The starting design is a 92-residue helical minibinder that rests its first and fourth helices against a bacterial DUF6876 domain-containing protein. All structures and outcomes here are computed predictions, not laboratory measurements.

Target sequence: MIRQSDLNQFTGSESFFQHPLNRKVVYTEGVQYLAQEAGAYWLIDAIASWLGSDKHRTAAAKDPRIDYLHFWTLKRQTGGGARLVAKADSPDEAFIVQDIEFTDFPLDTVDIWVGFDGSRWTLYLPSEH

Starting binder: STPEERARRAKERNLKMARQMARILARLLGLEFNETIERILEEAAERHKGNLFRILLAALKYIWRERYGEDIDEEEARAIVRFLTSSRDAFQ

Predicted complex (target, then binder):
Amino acid sequence: MIRQSDLNQFTGSESFFQHPLNRKVVYTEGVQYLAQEAGAYWLIDAIASWLGSDKHRTAAAKDPRIDYLHFWTLKRQTGGGARLVAKADSPDEAFIVQDIEFTDFPLDTVDIWVGFDGSRWTLYLPSEH
Amino acid sequence: STPEERARRAKERNLKMARQMARILARLLGLEFNETIERILEEAAERHKGNLFRILLAALKYIWRERYGEDIDEEEARAIVRFLTSSRDAFQ
Repeated sequence: MIRQSDLNQFTGSESFFQHPLNRKVVYTEGVQYLAQEAGAYWLIDAIASWLGSDKHRTAAAKDPRIDYLHFWTLKRQTGGGARLVAKADSPDEAFIVQDIEFTDFPLDTVDIWVGFDGSRWTLYLPSEH
Repeated sequence: STPEERARRAKERNLKMARQMARILARLLGLEFNETIERILEEAAERHKGNLFRILLAALKYIWRERYGEDIDEEEARAIVRFLTSSRDAFQ
């Protein structure tokens, strides 16, 4: 069973993986490990589905930090679901909230950071920053 | 529980998973999830006895046609759904 300490072993990435349905989105070795070991490629898919969306662009127009670096948290909820939240920074209100009806995601919470390099969005683990 | 009840619950569970994935898929392809997509999911679930791969394939074909005005290549459609369901294979 995957643990938070397993994620902390990833301190950088040499390889990047392209999302098959959003060509502007790539993810690191640490994020691939998370997706594979937690059975959570759907989490990568969900984040990728929001990047470049109207909601993302509207939020970024109000807060330019969002088009540079922003932070996603998945948190398990009572009742077997989860909530996925995107924030410009930890004290800010979420600019995207997506409720997941049910999941067997094995961690209570996980963070994925998203950075923009001028052409592509990179999903990476905080420990890879 | 009876075999029939277990099969019904499995079909209902797979339809719920397919619905979750179809919402993500529609957004990836620039469309909003709507009642037509829901109807396609329900019909595919009945037709394919809750087979998740087949339900998602039906949804992808519809969404793709709506987005691009042409049918997706069958091999490409199956490759995309295999990618999507690989996270579902580990998902319970």

Along binder helix 1, R13, M17 and Q20 meet the target loop around F102, while I24, R27 and L28 lie against the target helix carrying D45 and S49. From helix 4, I80 touches target L21, F83 touches target P20 and Y41, and L84 sits on target D45. Each step makes one binder mutation in the template, the best design so far.

The first step, A90→T, changes a loop residue with no steady hold on the target. It ranks level with the template and is not kept. Threonine finds no lasting partner either.

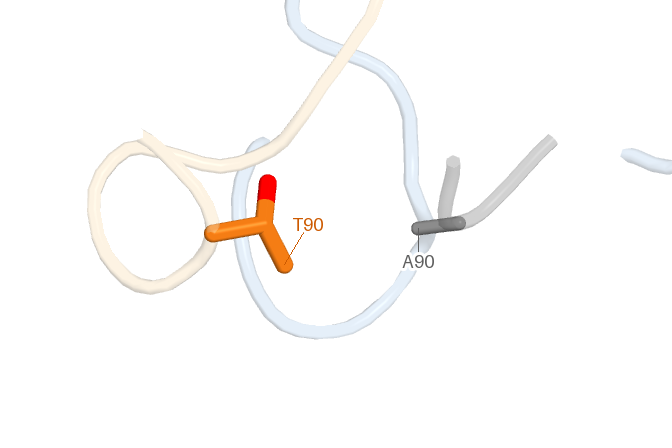
A90→T, with the old side chain gray and the new one orange; target residues, blue in close-ups, are too distant to appear. Each close-up shows one of several predicted models, with close polar atoms joined by dashes; the discussion ignores those that don't recur across predictions.

R27→L replaces a helix 1 arginine that hydrogen-bonds to target S49 and leans on W50. The variant ranks far worse, and cannot be placed reliably on the target. Leucine may lack the reach or polar character this spot prefers.

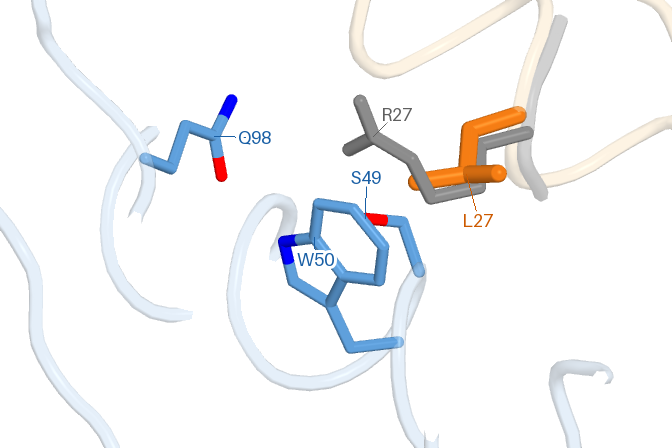
R27→L beside target S49, W50 and Q98.

M17→R alters a helix 1 residue lying against target F102. The ranking hardly moves, so methionine stays. Arginine also touches F102, probably because its long stem can stand in for methionine against the ring.

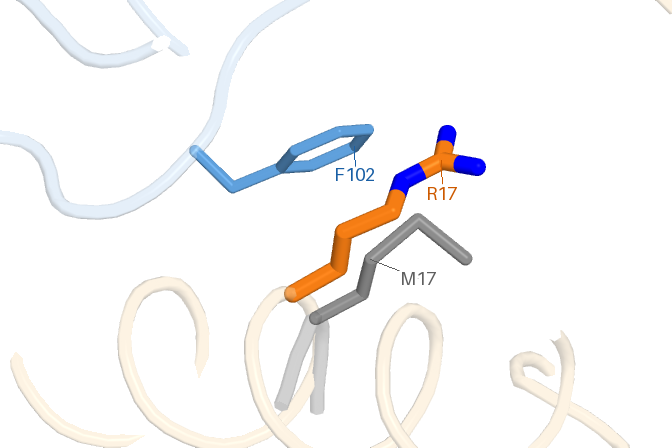
M17→R beside target F102.

In helix 3, R54→F swaps out an arginine with no regular target contact. This scores about the same and is set aside. The ring also stays clear of the target, which likely explains the indifference.

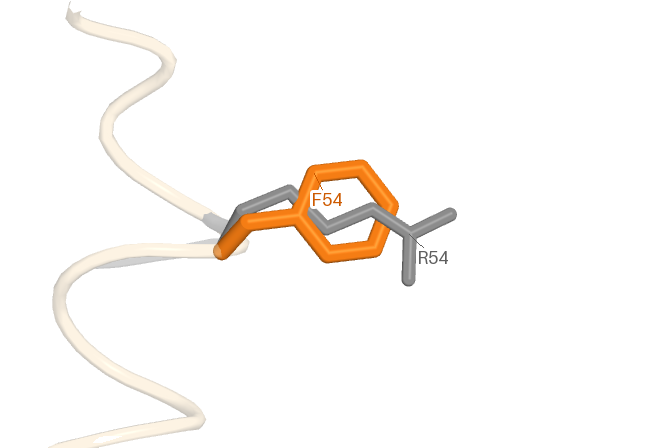
R54→F, with no target residue close enough to draw.

L84→T changes the helix 4 leucine resting on target D45. It scores far above the template and takes its place. Threonine hydrogen-bonds to D45, suggesting that the carboxylate prefers a hydroxyl partner to a greasy cover. Binder M21 also gains contact with target W42, although binder Q20 loses its hydrogen bonds to the backbone of target E101 and F102.

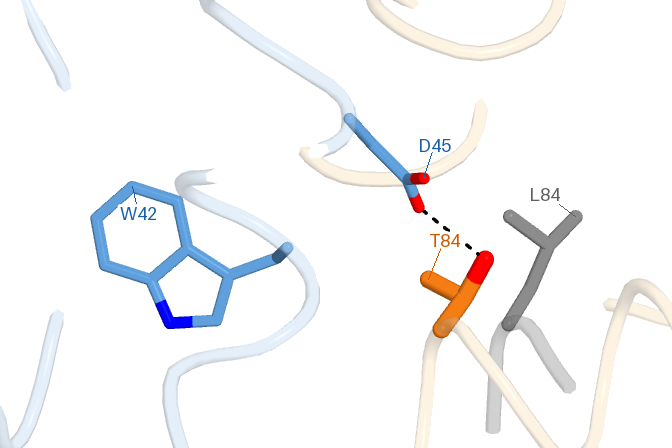
L84→T with target W42 and D45.

M21→I replaces that helix 1 methionine on target W42. The design ranks worse, and the mutation is dropped. Isoleucine makes no steady target contact, perhaps because it is too short to reach the tryptophan. Binder Q20 recovers its hydrogen bonds, apparently without making up the difference.

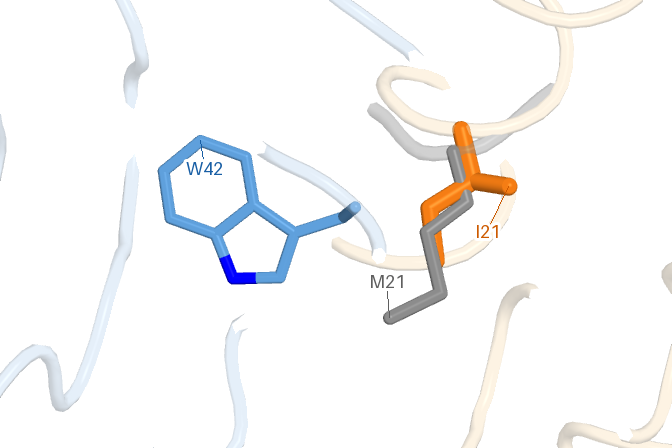
M21→I near target W42.

S87→G removes a loop side chain that touches target Q36 and hydrogen-bonds to its backbone. The result ranks better and becomes the template. Glycine only grazes target Q36 and G39, but binder T84 now meets target W42, and binder R88 meets target G39. A smaller, more flexible residue may let its neighbors settle closer.

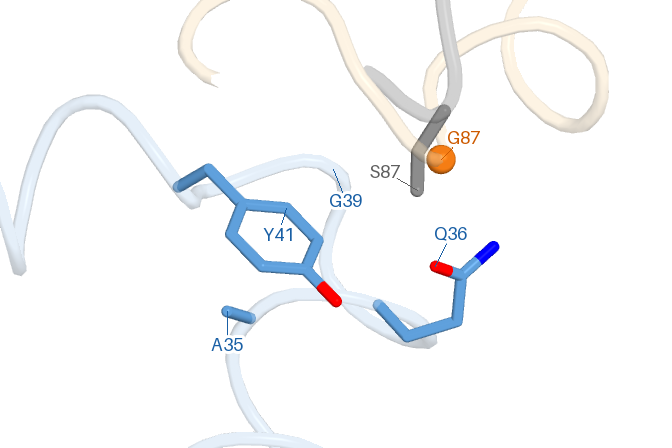
S87→G with target A35, Q36, G39 and Y41.

Back on helix 1, L28→D replaces a leucine nestled among target H19, L21, D45, A48 and S49. It scores far below the template, and no dependable bound arrangement emerges. The likely cost is twofold: hydrophobic packing is lost, and a negative charge lands next to the target's own D45.

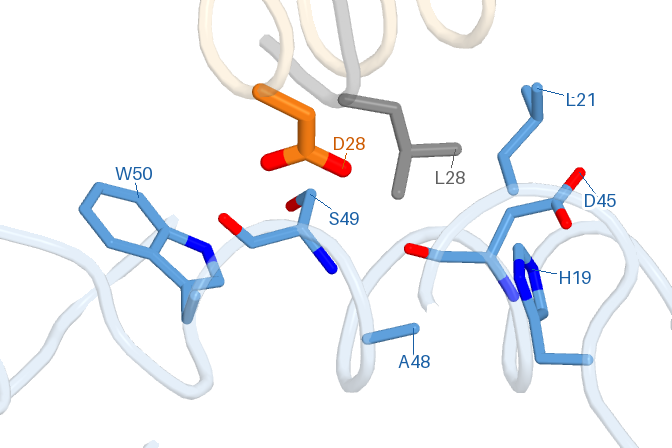
L28→D overlaid on the earlier pose, with target H19, L21, D45, A48, S49 and W50.

F83→Y adds a hydroxyl to the helix 4 ring that contacts target H19, P20, Y27, Y41, I44 and D45. It ranks about even, leaving the template unchanged. Tyrosine hydrogen-bonds to H19 and D45 but gives up Y27 and I44, so gains and losses may cancel.

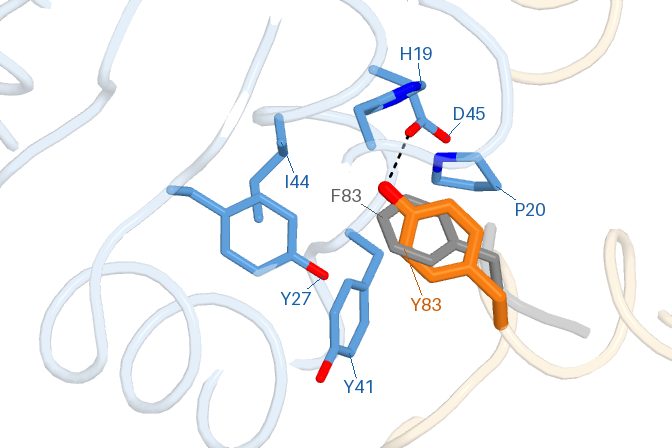
F83→Y among target H19, P20, Y27, Y41, I44 and D45.

Near the binder's C terminus, F91→M changes a loop residue touching target P106. The two designs score alike, and phenylalanine stays. Methionine lies against target A38, G39 and D104 instead, seemingly an even trade.

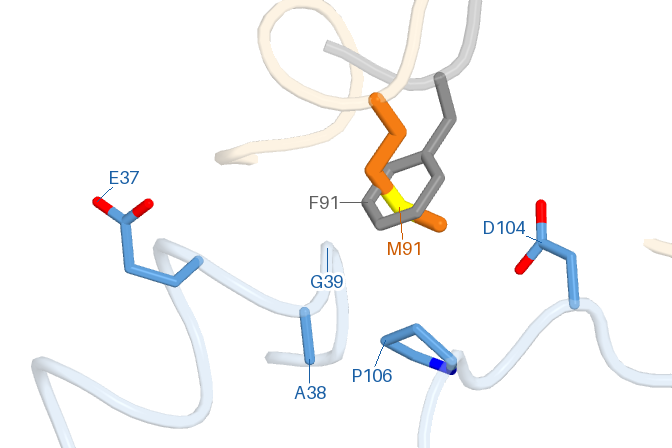
F91→M with target E37, A38, G39, D104 and P106.

F91→N exchanges the same ring on target P106 for a small polar amide. This ranks alongside the template and is not adopted. Asparagine holds no steady contact, which suggests that the ring contributes little.

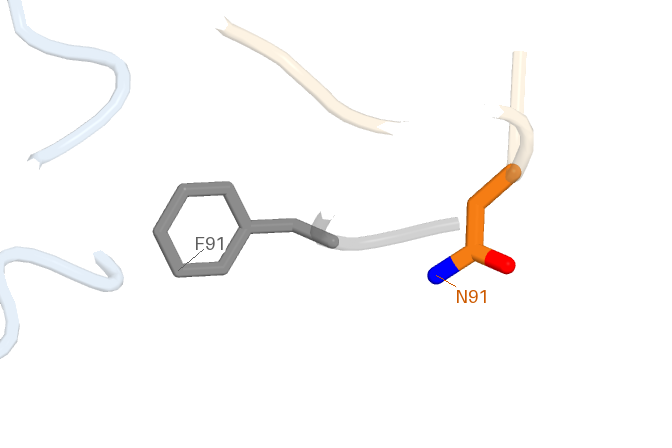
F91→N, with no target residue in drawing range.

R27→Y returns to the arginine on target S49 and W50. It scores roughly level, so arginine remains. Tyrosine just brushes target S49 and Q98, and the hydrogen bond to S49 is gone, so that bond looks dispensable. A long, polar-tipped side chain may be enough, though the contacts do not explain why tyrosine fares so differently from leucine.

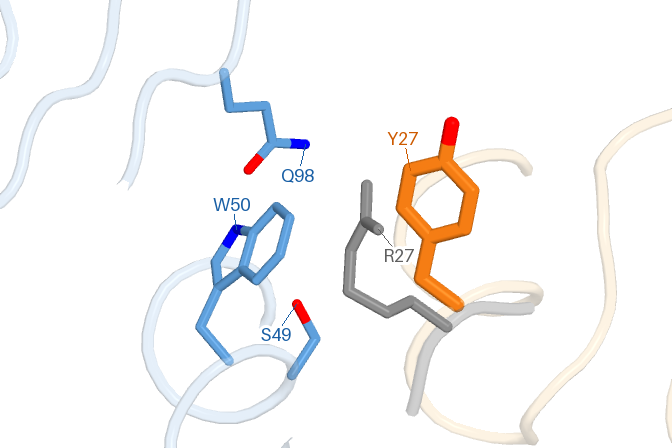
R27→Y beside target S49, W50 and Q98.

G87→Y puts an aromatic ring on the loop glycine that skims target Q36 and G39. The variant ranks worse, and glycine is retained. Tyrosine finds no stable partner, while binder Q20 and T84 both lose touch with target W42. This fits the idea that the loop needs a small, flexible residue here.

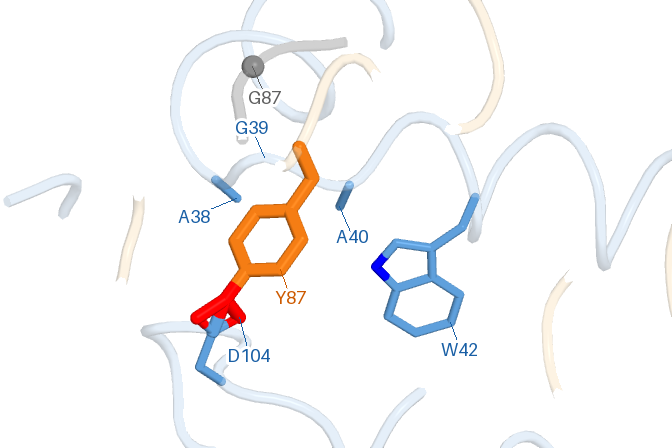
G87→Y with target A38, G39, A40, W42 and D104.

On helix 4, I80→W enlarges a residue that touches target L21. The ranking is essentially unchanged, as is the template. Tryptophan keeps L21, reaches target P20 and hydrogen-bonds to D45. Losses elsewhere may offset this, since binder L28 leaves target D45, and binder Q20 and T84 leave target W42.

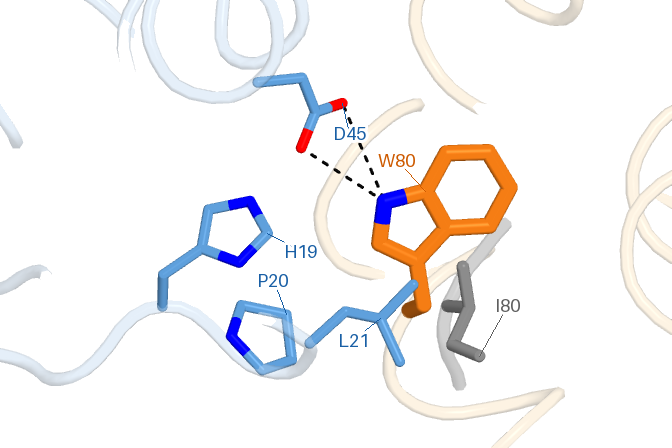
I80→W with target H19, P20, L21 and D45.

L60→F changes a helix 3 leucine that has no steady target contact. It scores above the template and is carried forward. The larger side chain reaches target L21, plausibly extending the hydrophobic cover around it. Elsewhere, binder T84 and S86 gain hydrogen bonds to the target backbone at W42 and G39, and binder K16 meets target E101, so some benefit may be indirect.

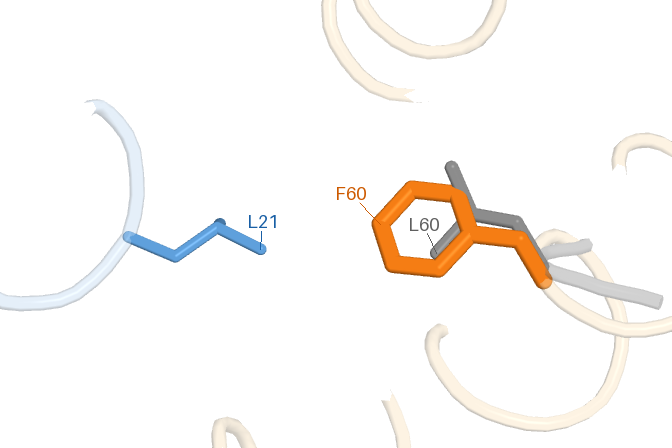
L60→F beside target L21.

K16→H replaces the helix 1 lysine lying along target E101 and F102. It ranks worse and is discarded. Histidine keeps only F102, binder R19 loses its salt bridge to E101, and the backbone hydrogen bonds just gained disappear. A long, positive side chain probably suits this acidic spot better than a mostly neutral ring.

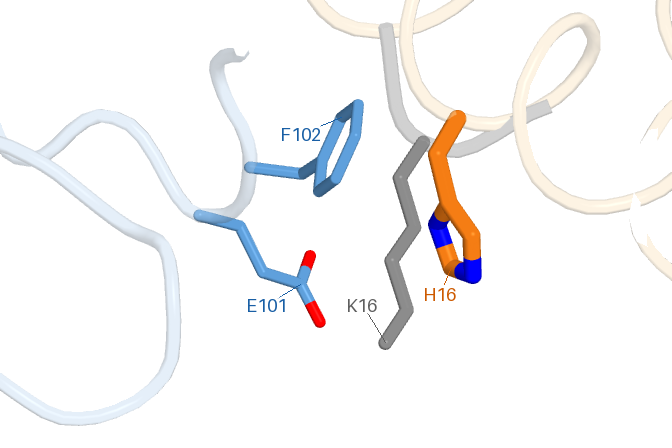
K16→H with target E101 and F102.

F83→K puts a flexible, charged chain in place of the ring now touching target P20, Y27, Y41 and D45. It scores on a par with the template, which keeps phenylalanine. Lysine touches only Y41, and the contacts do not explain why losing so much packing costs so little.

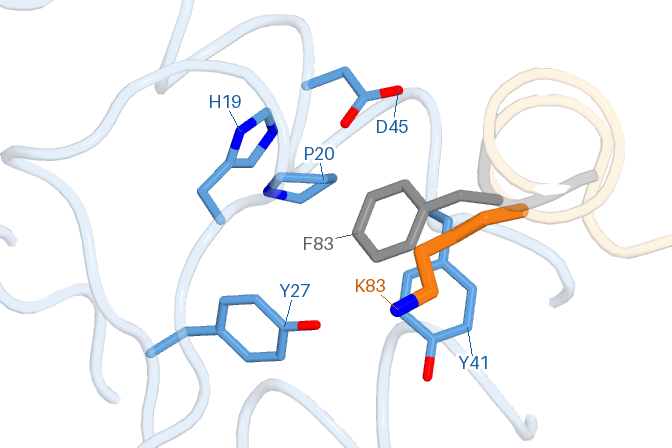
F83→K with target H19, P20, Y27, Y41 and D45.

The best design of the series carries L84→T, S87→G and L60→F. It ranks far better than the start, and its interface is predicted with confidence.

Final binder: STPEERARRAKERNLKMARQMARILARLLGLEFNETIERILEEAAERHKGNLFRILLAAFKYIWRERYGEDIDEEEARAIVRFTTSGRDAFQ

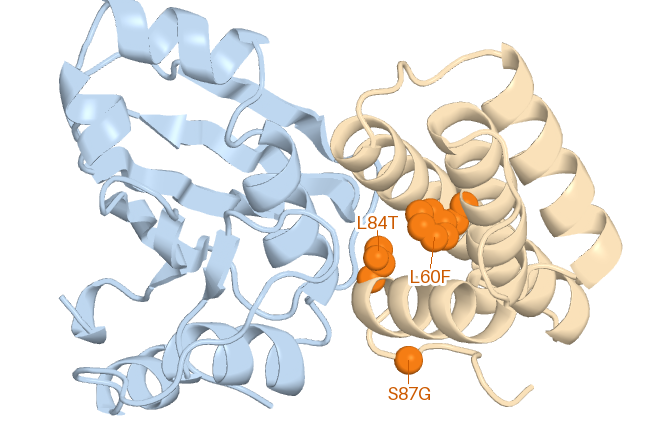
The final complex, with the target pale blue, the binder pale orange and side chains that differ from the start as orange spheres.

For this target, the predictions favor hydrophobic cover around its L21 and a polar partner for its D45. Binder L28, L29, F60 and I80 supply the cover, and the hydroxyl of T84 answers D45. Target W42 is best met by the long side chain of binder M21, with a glycine at binder position 87 apparently letting T84 and the adjoining loop draw close. Toward target E101, the favored design presents positive K16 and R19. At binder position 27, facing target S49, a long, polar-tipped arginine or tyrosine serves.

The predictions disfavor, on the binder, an acid at 28, leucine at 27 or 84, isoleucine at 21, histidine at 16 and bulk at 87. Positions 17, 54, 80, 83, 90 and 91 tolerate the substitutions tried, and the extra hydrogen bonds at 80 and 83 show that a new contact need not lift a design when others are lost along the way.